# An antibody Fv against the clostridial protease Prp, mutation by mutation

A tyrosine near the end of a helix, with several antibody side chains gathered around it, marked the binding site on the ribosomal processing cysteine protease Prp from Clostridia. All structures and outcomes described here were computed from models of the interface, not measured.

Target sequence: MHFIIWSDDQGRIRGFELSGHAGYADSGQDIVCAGVSALSIAACNGLEYFLSVAPKVQETDEHLTCELVGIPELELEKAQWILQTMTLGIEQIHSTYSQDYIFIDRRRWTPC

Starting design: VH: QVQLQESGAGLVKPSETLSLTCGVAGGSMGGAYWSWIRQPPGKGLEWIGEIYTSGITNYNPSLKSRVTISVDTSKSQFSLKLSSVTAADTAVYYCARRPGLVTSRRRTEYWGQGTLVTVSS VL: DIQMTQSPSILSASVGDRVTITCRASQSINDYLAWYQQKPGKAPTLVIYDASNLQSGVPSRFSGTESGTEFTLTISSLQPDDFATYYCQQRYYKVLTFGQGTKLEIK

Backbone model:
């Protein structure tokens, strides 16, 4: 799995991307994929639930993107609590299981 | 398959409270928004509000001071109360299930048949 | 508040015609636009979600497109079952908003 975190100049997470999926006999990779997927889905749903505007979400069988677009500045802190919690969980899974199951990549988010 | 059915009084006096219940059958209530929508006779649809099973609600600002939506997951029900009604609140009232953004495998919406509520002396 | 403006209010067409119904948002709503079909005395049914995704069980003659804040529902070859009122709804802002409706009538 490849997990990309997009951060602005202030280190605030503005979006993320998850790609790749395991349909393997390897149970260790299946557990990691399930955990990362659950955290990512919960973050998207939390953003939709708590924010005044929906996050921009695109989902296919093997790809999920989530981006904060048009979010009020006052709500960025609330979004960070959700997104930073997601990131902490994914980092814990990465460190607990084989690091070859997840590649975590951090990139600079730029507006449009 | 999820099925929704509105119930409640079809006639409400002005200044009183309109009260409706939506019964939910054939599925759990989690992972979705539970909505009320109304349609005055011969007019368009108006979204009233929605509730998530955690109890958090979103209301149409034009109705917010008069609306309460609640959920009882143990009875598989959610409800609408609209206070201080007038003739303008006469409409067909629908309950509905709206899936969240990341439920793409289960994108089916379900609507009740609707129930007419008339506000009249 | 975001306003959703549909055009036309009434559209007359014949079986077999290609028809388009337009919905314009007063602000960007990304692609969070739904199309509903409603027949007299019935509840609305979802036809298109996320601007262009066909709801399960909806015939492939229905399609949705977007350009900026303008959204279009297209029926490529109109069938008798398609005569109904169509509503758009935005789902980007917490206060969900319907368009005023477009009645599709037999010519």
């Amino acid at each position: 799995m490849h997990f990309i975190i997009w951060s602005d100049d202030q280190g605030r997470i503005r979006g993320f991307e998850l790609s790749g999926h395991a349909g393997y006999a390897d149970s260790g990779q299946d557990i990691v994929c399930a955990g990362v997927s659950a955290l990512s889905i919960a973050a998207c749903n939390g953003l939709e639930y708590f924010l005044s505007v929906a996050p921009k979400v695109q989902e296919t069988d093997e790809h999920l993107t989530c981006e904060l677009v048009g979010i009020p500045e006052l709500e960025l802190e609330k979004a960070q609590w959700i997104l930073q919690t997601m990131t902490l969980g994914i980092e814990q899974i990465h460190s607990t299981y084989s690091q070859d199951y997840i590649f975590i990549d951090r990139r600079r988010w730029t507006p449009c | 398959q999820v099925q929704l059915q509105e119930s409640g009084a079809g006639l409400v006096k002005p200044s009183e409270t309109l009260s409706l219940t939506c019964g939910v059958a054939g599925g759990s209530m989690g992972g979705a928004y539970w909505s009320w929508i109304r349609q005055p006779p011969g007019k368009g649809l108006e979204w009233i509000g929605e509730i998530y099973t955690s109890g958090i609600t979103n209301y149409n600002p034009s109705l917010k001071s008069r609306v309460t939506i609640s959920v009882d997951t143990s009875k598989s029900q959610f409800s609408l109360k609209l206070s201080s009604v007038t003739a303008a609140d006469t409409a067909v009232y629908y309950c509905a299930r709206r899936p969240g953004l990341v439920t793409s495998r289960r994108r089916t919406e379900y609507w009740g048949q609707g129930t007419l509520v008339t506000v009249s002396s | 508040d975001i306003q959703m403006t549909q055009s036309p209010s009434i559209l007359s067409a014949s079986v077999g015609d290609r028809v388009t119904i337009t919905c314009r948002a007063s602000q960007s709503i990304n692609d969070y636009l739904a199309w509903y079909q409603q027949k007299p005395g019935k509840a609305p049914t979802l036809v298109i979600y996320d601007a262009s995704n066909l709801q399960s069980g909806v015939p492939s003659r229905f399609s949705g497109t977007e350009s900026g804040t303008e959204f279009t529902l297209t029926i490529s070859s109109l069938q008798p079952d398609d005569f109904a009122t169509y509503y758009c709804q935005q789902r980007y802002y917490k206060v969900l908003t319907f368009g005023q409706g477009t009645k599709l009538e037999i010519k």

Binder residues carry the prefix VH or VL and are numbered sequentially along each chain; residues without a prefix belong to the target.

In the starting model, VH Tyr33, VH Tyr52, VH Ser54 and VH Ile56 surrounded that tyrosine, Tyr49. CDR-H3 followed the same helix past Glu48, Cys44 and Ile41, while VL met the adjoining stretch from Leu51 to Val57. This design was the first running best.

## 1. VH Leu101Arg and VL Tyr93Ile

Together, VH Leu101Arg and VL Tyr93Ile appeared detrimental to predicted binding. The CDR-H3 leucine had rested against Glu48 and Pro55, with a backbone hydrogen bond to Glu48, and the CDR-L3 tyrosine had leaned on Val53. The variant could not be placed reliably on the target, so its contacts were unknown and neither mutation could be singled out.

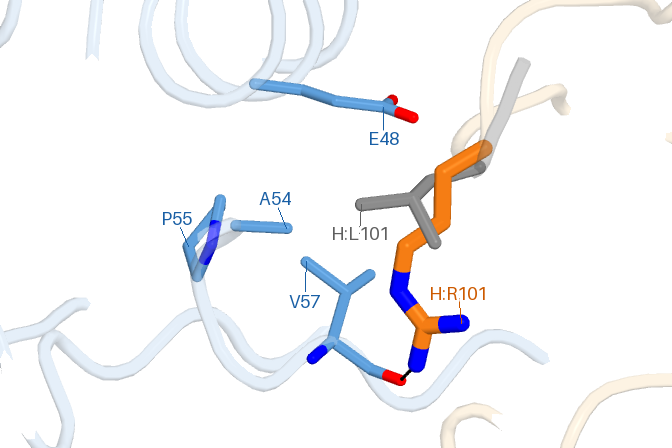
VH Leu101Arg is shown with the old side chain in gray, the new one in orange, and target residues Glu48, Ala54, Pro55 and Val57 in blue. Each close-up shows one of several predicted models, with close polar atoms joined by dashes; some don't hold up in repeat predictions, and the text doesn't count them.

## 2. VH Tyr52Phe and VH Arg98Pro

The variant with VH Tyr52Phe and VH Arg98Pro was predicted to bind more weakly than the running best. The CDR-H2 tyrosine had contacted Tyr49, and the CDR-H3 arginine had formed a salt bridge with Glu48. No dependable structure emerged, but chemistry suggested a suspect: phenylalanine keeps an aromatic ring, whereas proline removes the positive charge and constrains the backbone.

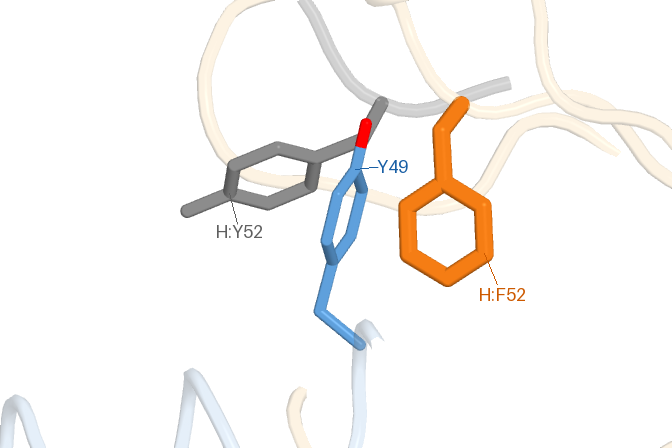
VH Tyr52Phe is shown beside target Tyr49.

## 3. VH Ile56Val and VH Val102Trp

With VH Ile56Val and VH Val102Trp, the modelled interaction suffered. The CDR-H2 isoleucine had lain against Tyr49 and Phe50, and the CDR-H3 valine against Ile41 and Cys44. Tryptophan may have been too bulky for that helix face, although the variant's placement was too uncertain to show this.

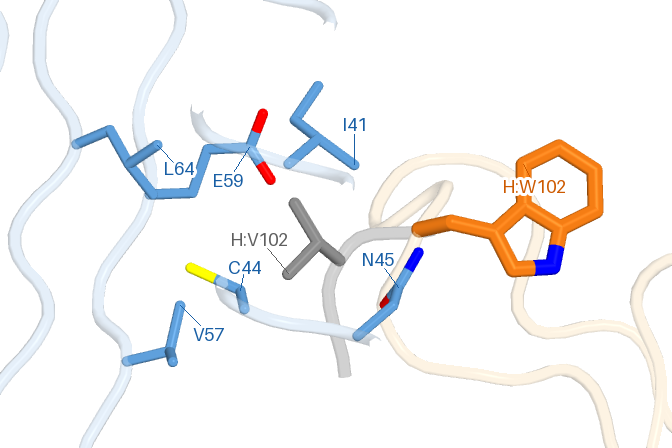
VH Val102Trp is shown among target Ile41, Cys44, Asn45, Val57, Glu59 and Leu64.

## 4. VH Tyr52Lys and VL Asn30Asp

When the variant with VH Tyr52Lys and VL Asn30Asp was set against the running best, its computed binding was far inferior. One mutation took an aromatic partner away from Tyr49. The other put a negative charge in CDR-L1, where asparagine had only grazed Lys56 and Val69. Either could have mattered, and there was no trustworthy complex to inspect. The starting design remained the running best.

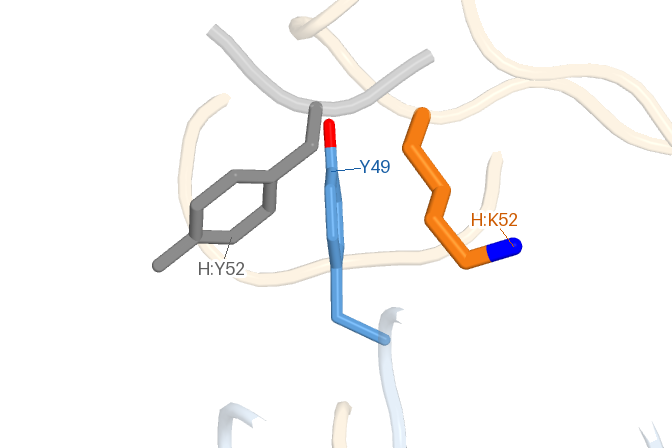
VH Tyr52Lys is shown beside target Tyr49.

## 5. VH Ile56Arg and VL Tyr93Ser

The model suggested that VH Ile56Arg with VL Tyr93Ser left affinity far higher than before. Arginine preserved the contacts with Tyr49 and Phe50 and added a hydrogen bond to the Tyr49 backbone. Serine only brushed Ser52 and Val53, and neighbouring VL Tyr92 lost its packing against Ala54.

Backbone carbonyls at the end of a helix often lack partners, so a long, positive hydrogen-bond donor plausibly suited this spot. The smaller VL side chain may also have helped. Both mutations were carried forward.

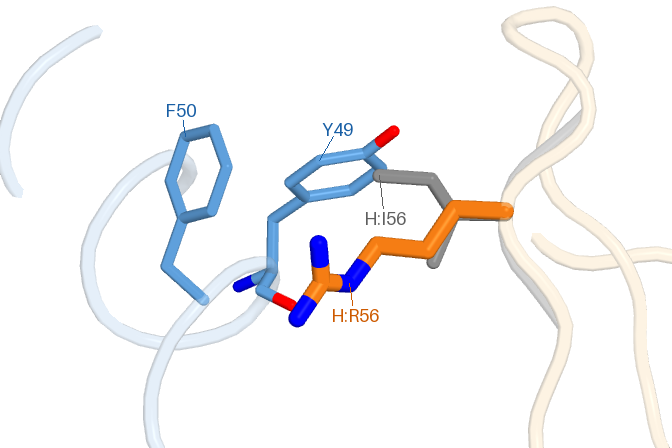
VH Ile56Arg is shown with target Tyr49 and Phe50.

## 6. VL Tyr92Leu

VL Tyr92Leu appeared harmful to predicted binding. Leucine kept this CDR-L3 position's contact with Val53 and its backbone-to-backbone hydrogen bond with Ala54. Lacking a hydroxyl, however, it lost the hydrogen bond to the Val69 backbone, and elsewhere VH Val102 lost contact with Val57. The tyrosine's reach and polar tip probably helped seat the loop, and it was retained.

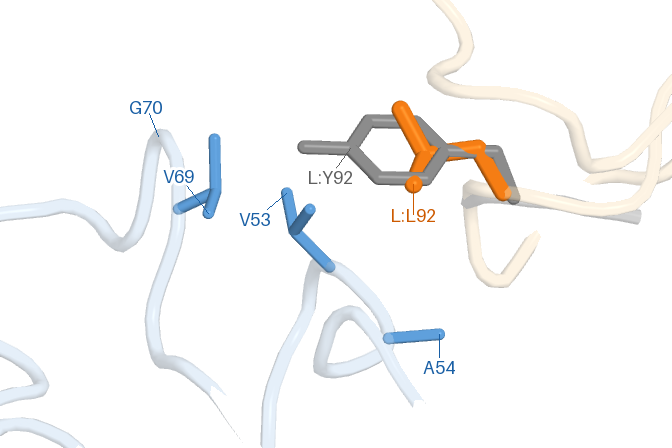
VL Tyr92Leu is shown with target Val53, Ala54, Val69 and Gly70.

## 7. VH Gly30Ser

The VH Gly30Ser variant and the running best were predicted to bind about equally. Neither glycine nor serine at this CDR-H1 position made lasting contact with the target, which probably explained the indifference. The mutation was not kept.

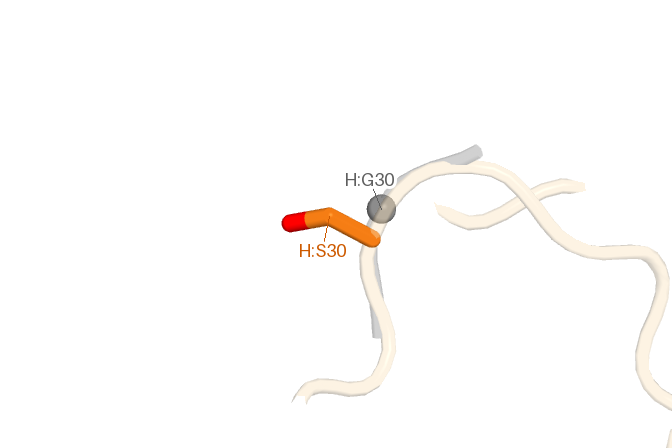
VH Gly30Ser is shown with no target residue near enough to draw.

## 8. VL Ser93Glu

The computed interaction between the target and the VL Ser93Glu variant suffered. Glutamate skimmed Ser52 and Val53 just as serine had, and VH Leu101 even gained a backbone hydrogen bond to Asn45, so the contacts did not explain the result. One possibility was the cost of bringing an unpaired charge to the interface. Serine stayed.

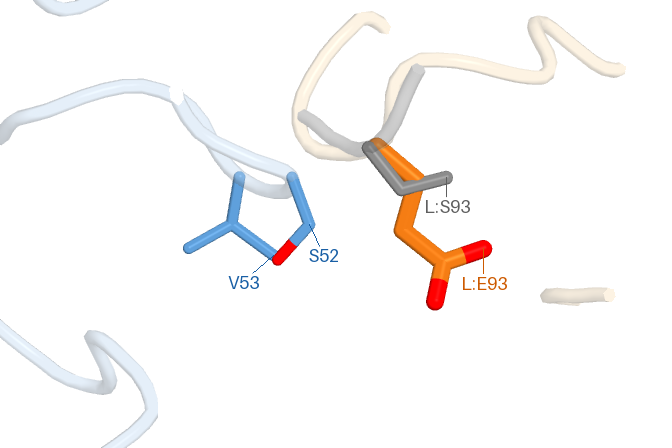
VL Ser93Glu is shown beside target Ser52 and Val53.

## 9. VH Arg56Lys and VH Ser104Arg

Set against the running best, the variant with VH Arg56Lys and VH Ser104Arg showed superior predicted binding. Lysine still lay against Tyr49 and bonded to its backbone, though it let go of Phe50. In CDR-H3, where serine had by now only a glancing contact with Glu59, arginine settled against Ile41. Charged side chains can pack in this way because their stems are hydrocarbon.

Elsewhere, VH Leu101 gained a backbone hydrogen bond to Asn45, VH Val102 lost contact with Val57, and VL Tyr92 lost its bond to Val69. Better coverage of the helix may have outweighed the losses, but neither mutation was tested alone. Both entered the running best.

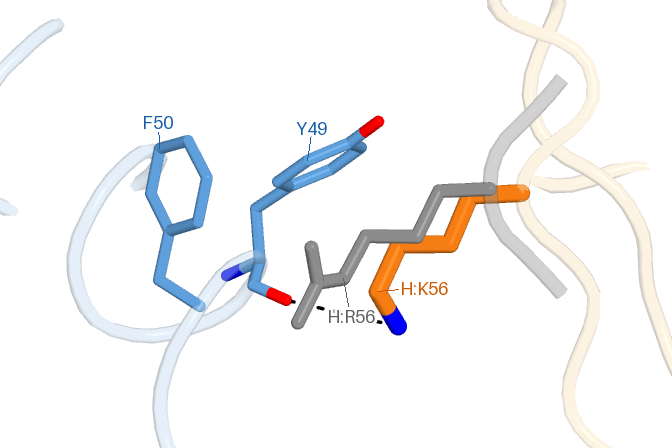
VH Arg56Lys is shown with target Tyr49 and Phe50.

## 10. VH Arg104Phe and VL Tyr32Phe

The model suggested that VH Arg104Phe with VL Tyr32Phe left affinity lower than before. The VH phenylalanine reached Ala38 as well as Ile41. The VL phenylalanine, in CDR-L1, stayed on Ala54 and Pro55 and added Lys56, but lost the tyrosine's hydrogen bonds to the backbones of Pro55 and Val57. Extra nonpolar contact apparently did not repay the loss of the charge, the hydroxyl or both, and the pair was dropped.

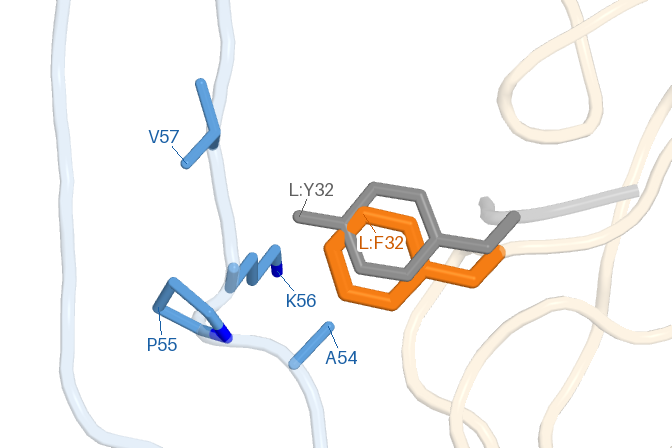
VL Tyr32Phe is shown with target Ala54, Pro55, Lys56 and Val57.

## 11. VH Gly100Leu

VH Gly100Leu appeared beneficial to predicted binding. Glycine at this CDR-H3 position had scarcely reached Asn45 and Glu48, whereas leucine rested against Asn45, although VH Val102 lost a contact with Leu64. Leucine probably filled empty space over the helix, and replacing a flexible glycine may also have steadied the loop. This variant became the running best.

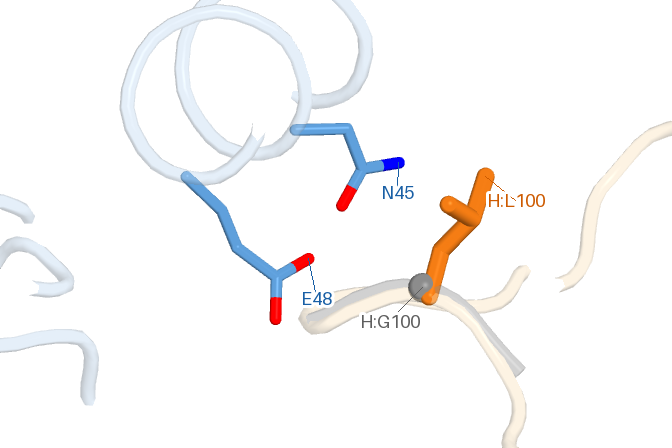
VH Gly100Leu is shown beside target Asn45 and Glu48.

## 12. VH Arg98Phe and VH Leu101Gly

The variant with VH Arg98Phe and VH Leu101Gly was predicted to bind less tightly than the running best. Phenylalanine gave up the Glu48 salt bridge and found no stable partner. Glycine kept the backbone hydrogen bond to Glu48 but lost the one to Asn45, along with the leucine's packing against Glu48, Pro55 and Val57.

The effects spread: VH Val102 and VH Arg104 left Ile41, and VL Lys94 lost its bond to the Leu51 backbone. A new salt bridge from VH Arg105 to Asp61 and contact between VH Val102 and Val57 evidently did not compensate. Neither mutation was kept.

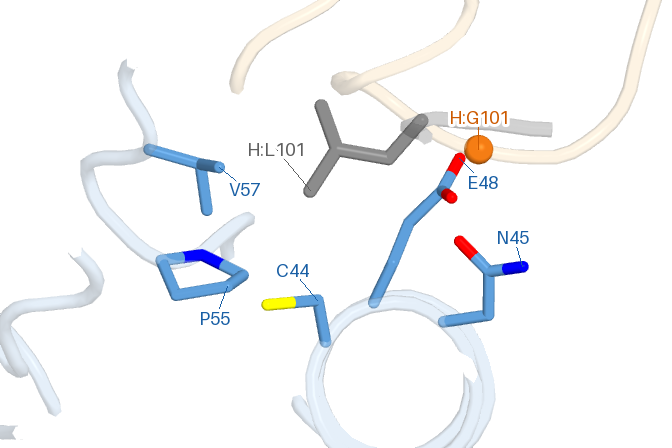
VH Leu101Gly is shown among target Cys44, Asn45, Glu48, Pro55 and Val57.

## 13. VH Lys56Met and VH Val102Trp

With VH Lys56Met and VH Val102Trp, the modelled interaction suffered greatly. Methionine still touched Tyr49, but its side chain could not donate a hydrogen bond to that residue's backbone. Tryptophan kept the backbone bond to Asn45 and lay against Cys44, Asn45 and Val57, abandoning Ile41. VL Asn30 also lost contact with Lys56, and VL Lys94 its bond to Leu51.

As in variant 3, this tryptophan came with a mutation at VH position 56, so excess bulk remained a plausible but unisolated cause. The running best stood.

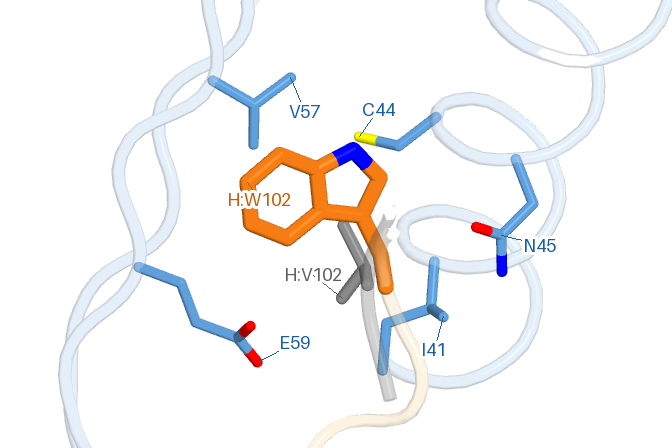
VH Val102Trp is shown among target Ile41, Cys44, Asn45, Val57 and Glu59.

## 14. VL Tyr32Met

When the VL Tyr32Met variant was set against the running best, its computed binding was practically indistinguishable. Methionine merely grazed Ala54, giving up the tyrosine's packing and its hydrogen bonds to the Pro55 and Val57 backbones, while VL Asn30 gained contact with Val69. Hydrogen bonds at an interface replace bonds to water, so their net worth can be small. This hinted that the VH mutation had been the costlier one in variant 10. The tyrosine stayed.

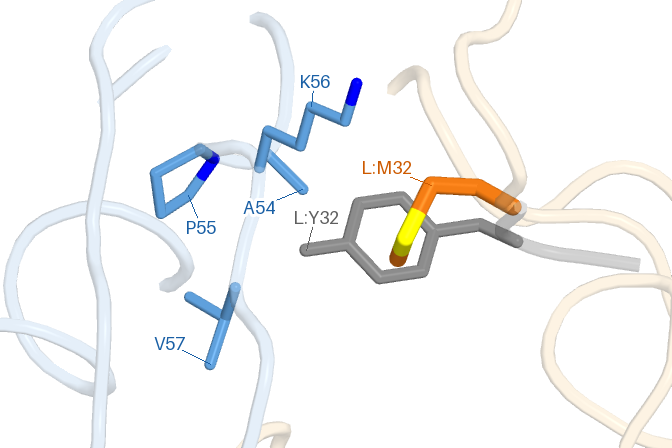
VL Tyr32Met is shown with target Ala54, Pro55, Lys56 and Val57.

## 15. VH Tyr33Gln and VL Tyr32Phe

The model suggested that VH Tyr33Gln with VL Tyr32Phe lowered affinity. In CDR-H1, glutamine traded packing against Tyr49 for a hydrogen bond to Glu48. Phenylalanine again lay along Ala54, Pro55 and Lys56 without hydrogen bonds. VL Asn30 shifted from Lys56 to Val69, VL Tyr92 lost its backbone bond with Ala54, and VL Lys94 lost its packing against Leu51.

Since VL position 32 had tolerated methionine, the missing ring beside Tyr49 was the likelier cause, though phenylalanine was never tested alone. Neither mutation was adopted.

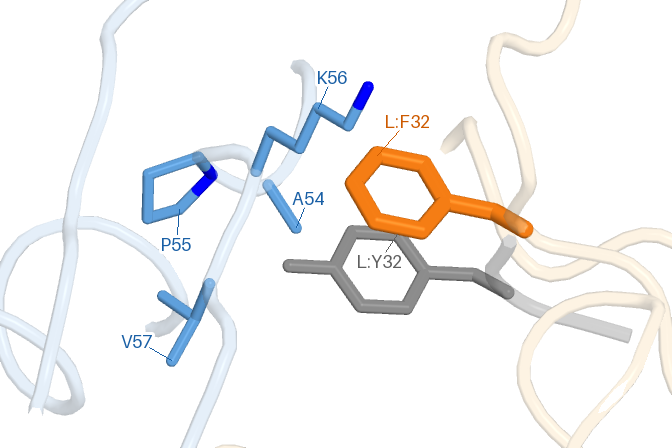
VL Tyr32Phe is shown beside target Ala54, Pro55, Lys56 and Val57.

## What this target wanted from a binder

The best design overall was variant 11, which differed from the start by VH Ile56Lys, VH Gly100Leu, VH Ser104Arg and VL Tyr93Ser. Its interface was modelled with confidence, and its predicted binding was far better than that of the starting design.

Final design: VH: QVQLQESGAGLVKPSETLSLTCGVAGGSMGGAYWSWIRQPPGKGLEWIGEIYTSGKTNYNPSLKSRVTISVDTSKSQFSLKLSSVTAADTAVYYCARRPLLVTRRRRTEYWGQGTLVTVSS VL: DIQMTQSPSILSASVGDRVTITCRASQSINDYLAWYQQKPGKAPTLVIYDASNLQSGVPSRFSGTESGTEFTLTISSLQPDDFATYYCQQRYSKVLTFGQGTKLEIK

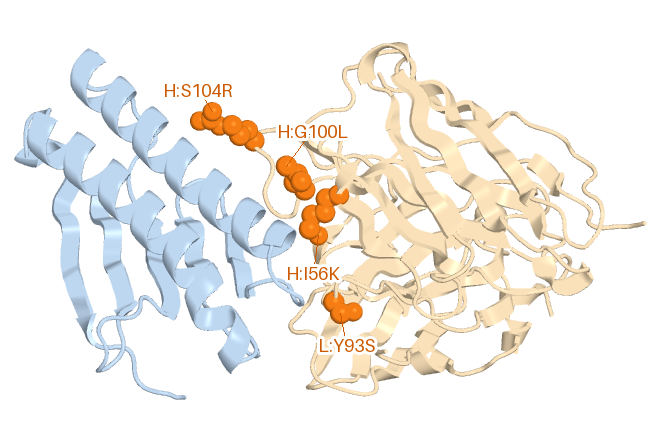
The final complex is shown with the target in pale blue, the binder in pale orange, and side chains that differ from the start as orange spheres.

Around Tyr49, the predictions favored aromatic rings at VH positions 33 and 52, and a long, positive donor at VH position 56 to reach the target backbone. Along the helix, they favored VH Arg98 opposite Glu48, leucines at VH positions 100 and 101, compact VH Val102, and VH Arg104 over Ile41. Of these, only VH Leu100 was supported by a lone mutation.

On the adjoining target loop, they favored VL Tyr92 and a small, neutral serine at VL position 93, beside the backbone hydrogen bonds of VL Lys94, which was never varied. VH position 30 tolerated serine, and VL position 32 tolerated methionine.

The predictions argued against leucine at VL position 92 and glutamate at VL position 93. On the weaker evidence of paired mutations, they also argued against stripping the rings from around Tyr49, breaking the Glu48 salt bridge, replacing VH Leu101, or putting large aromatic side chains at VH positions 102 and 104.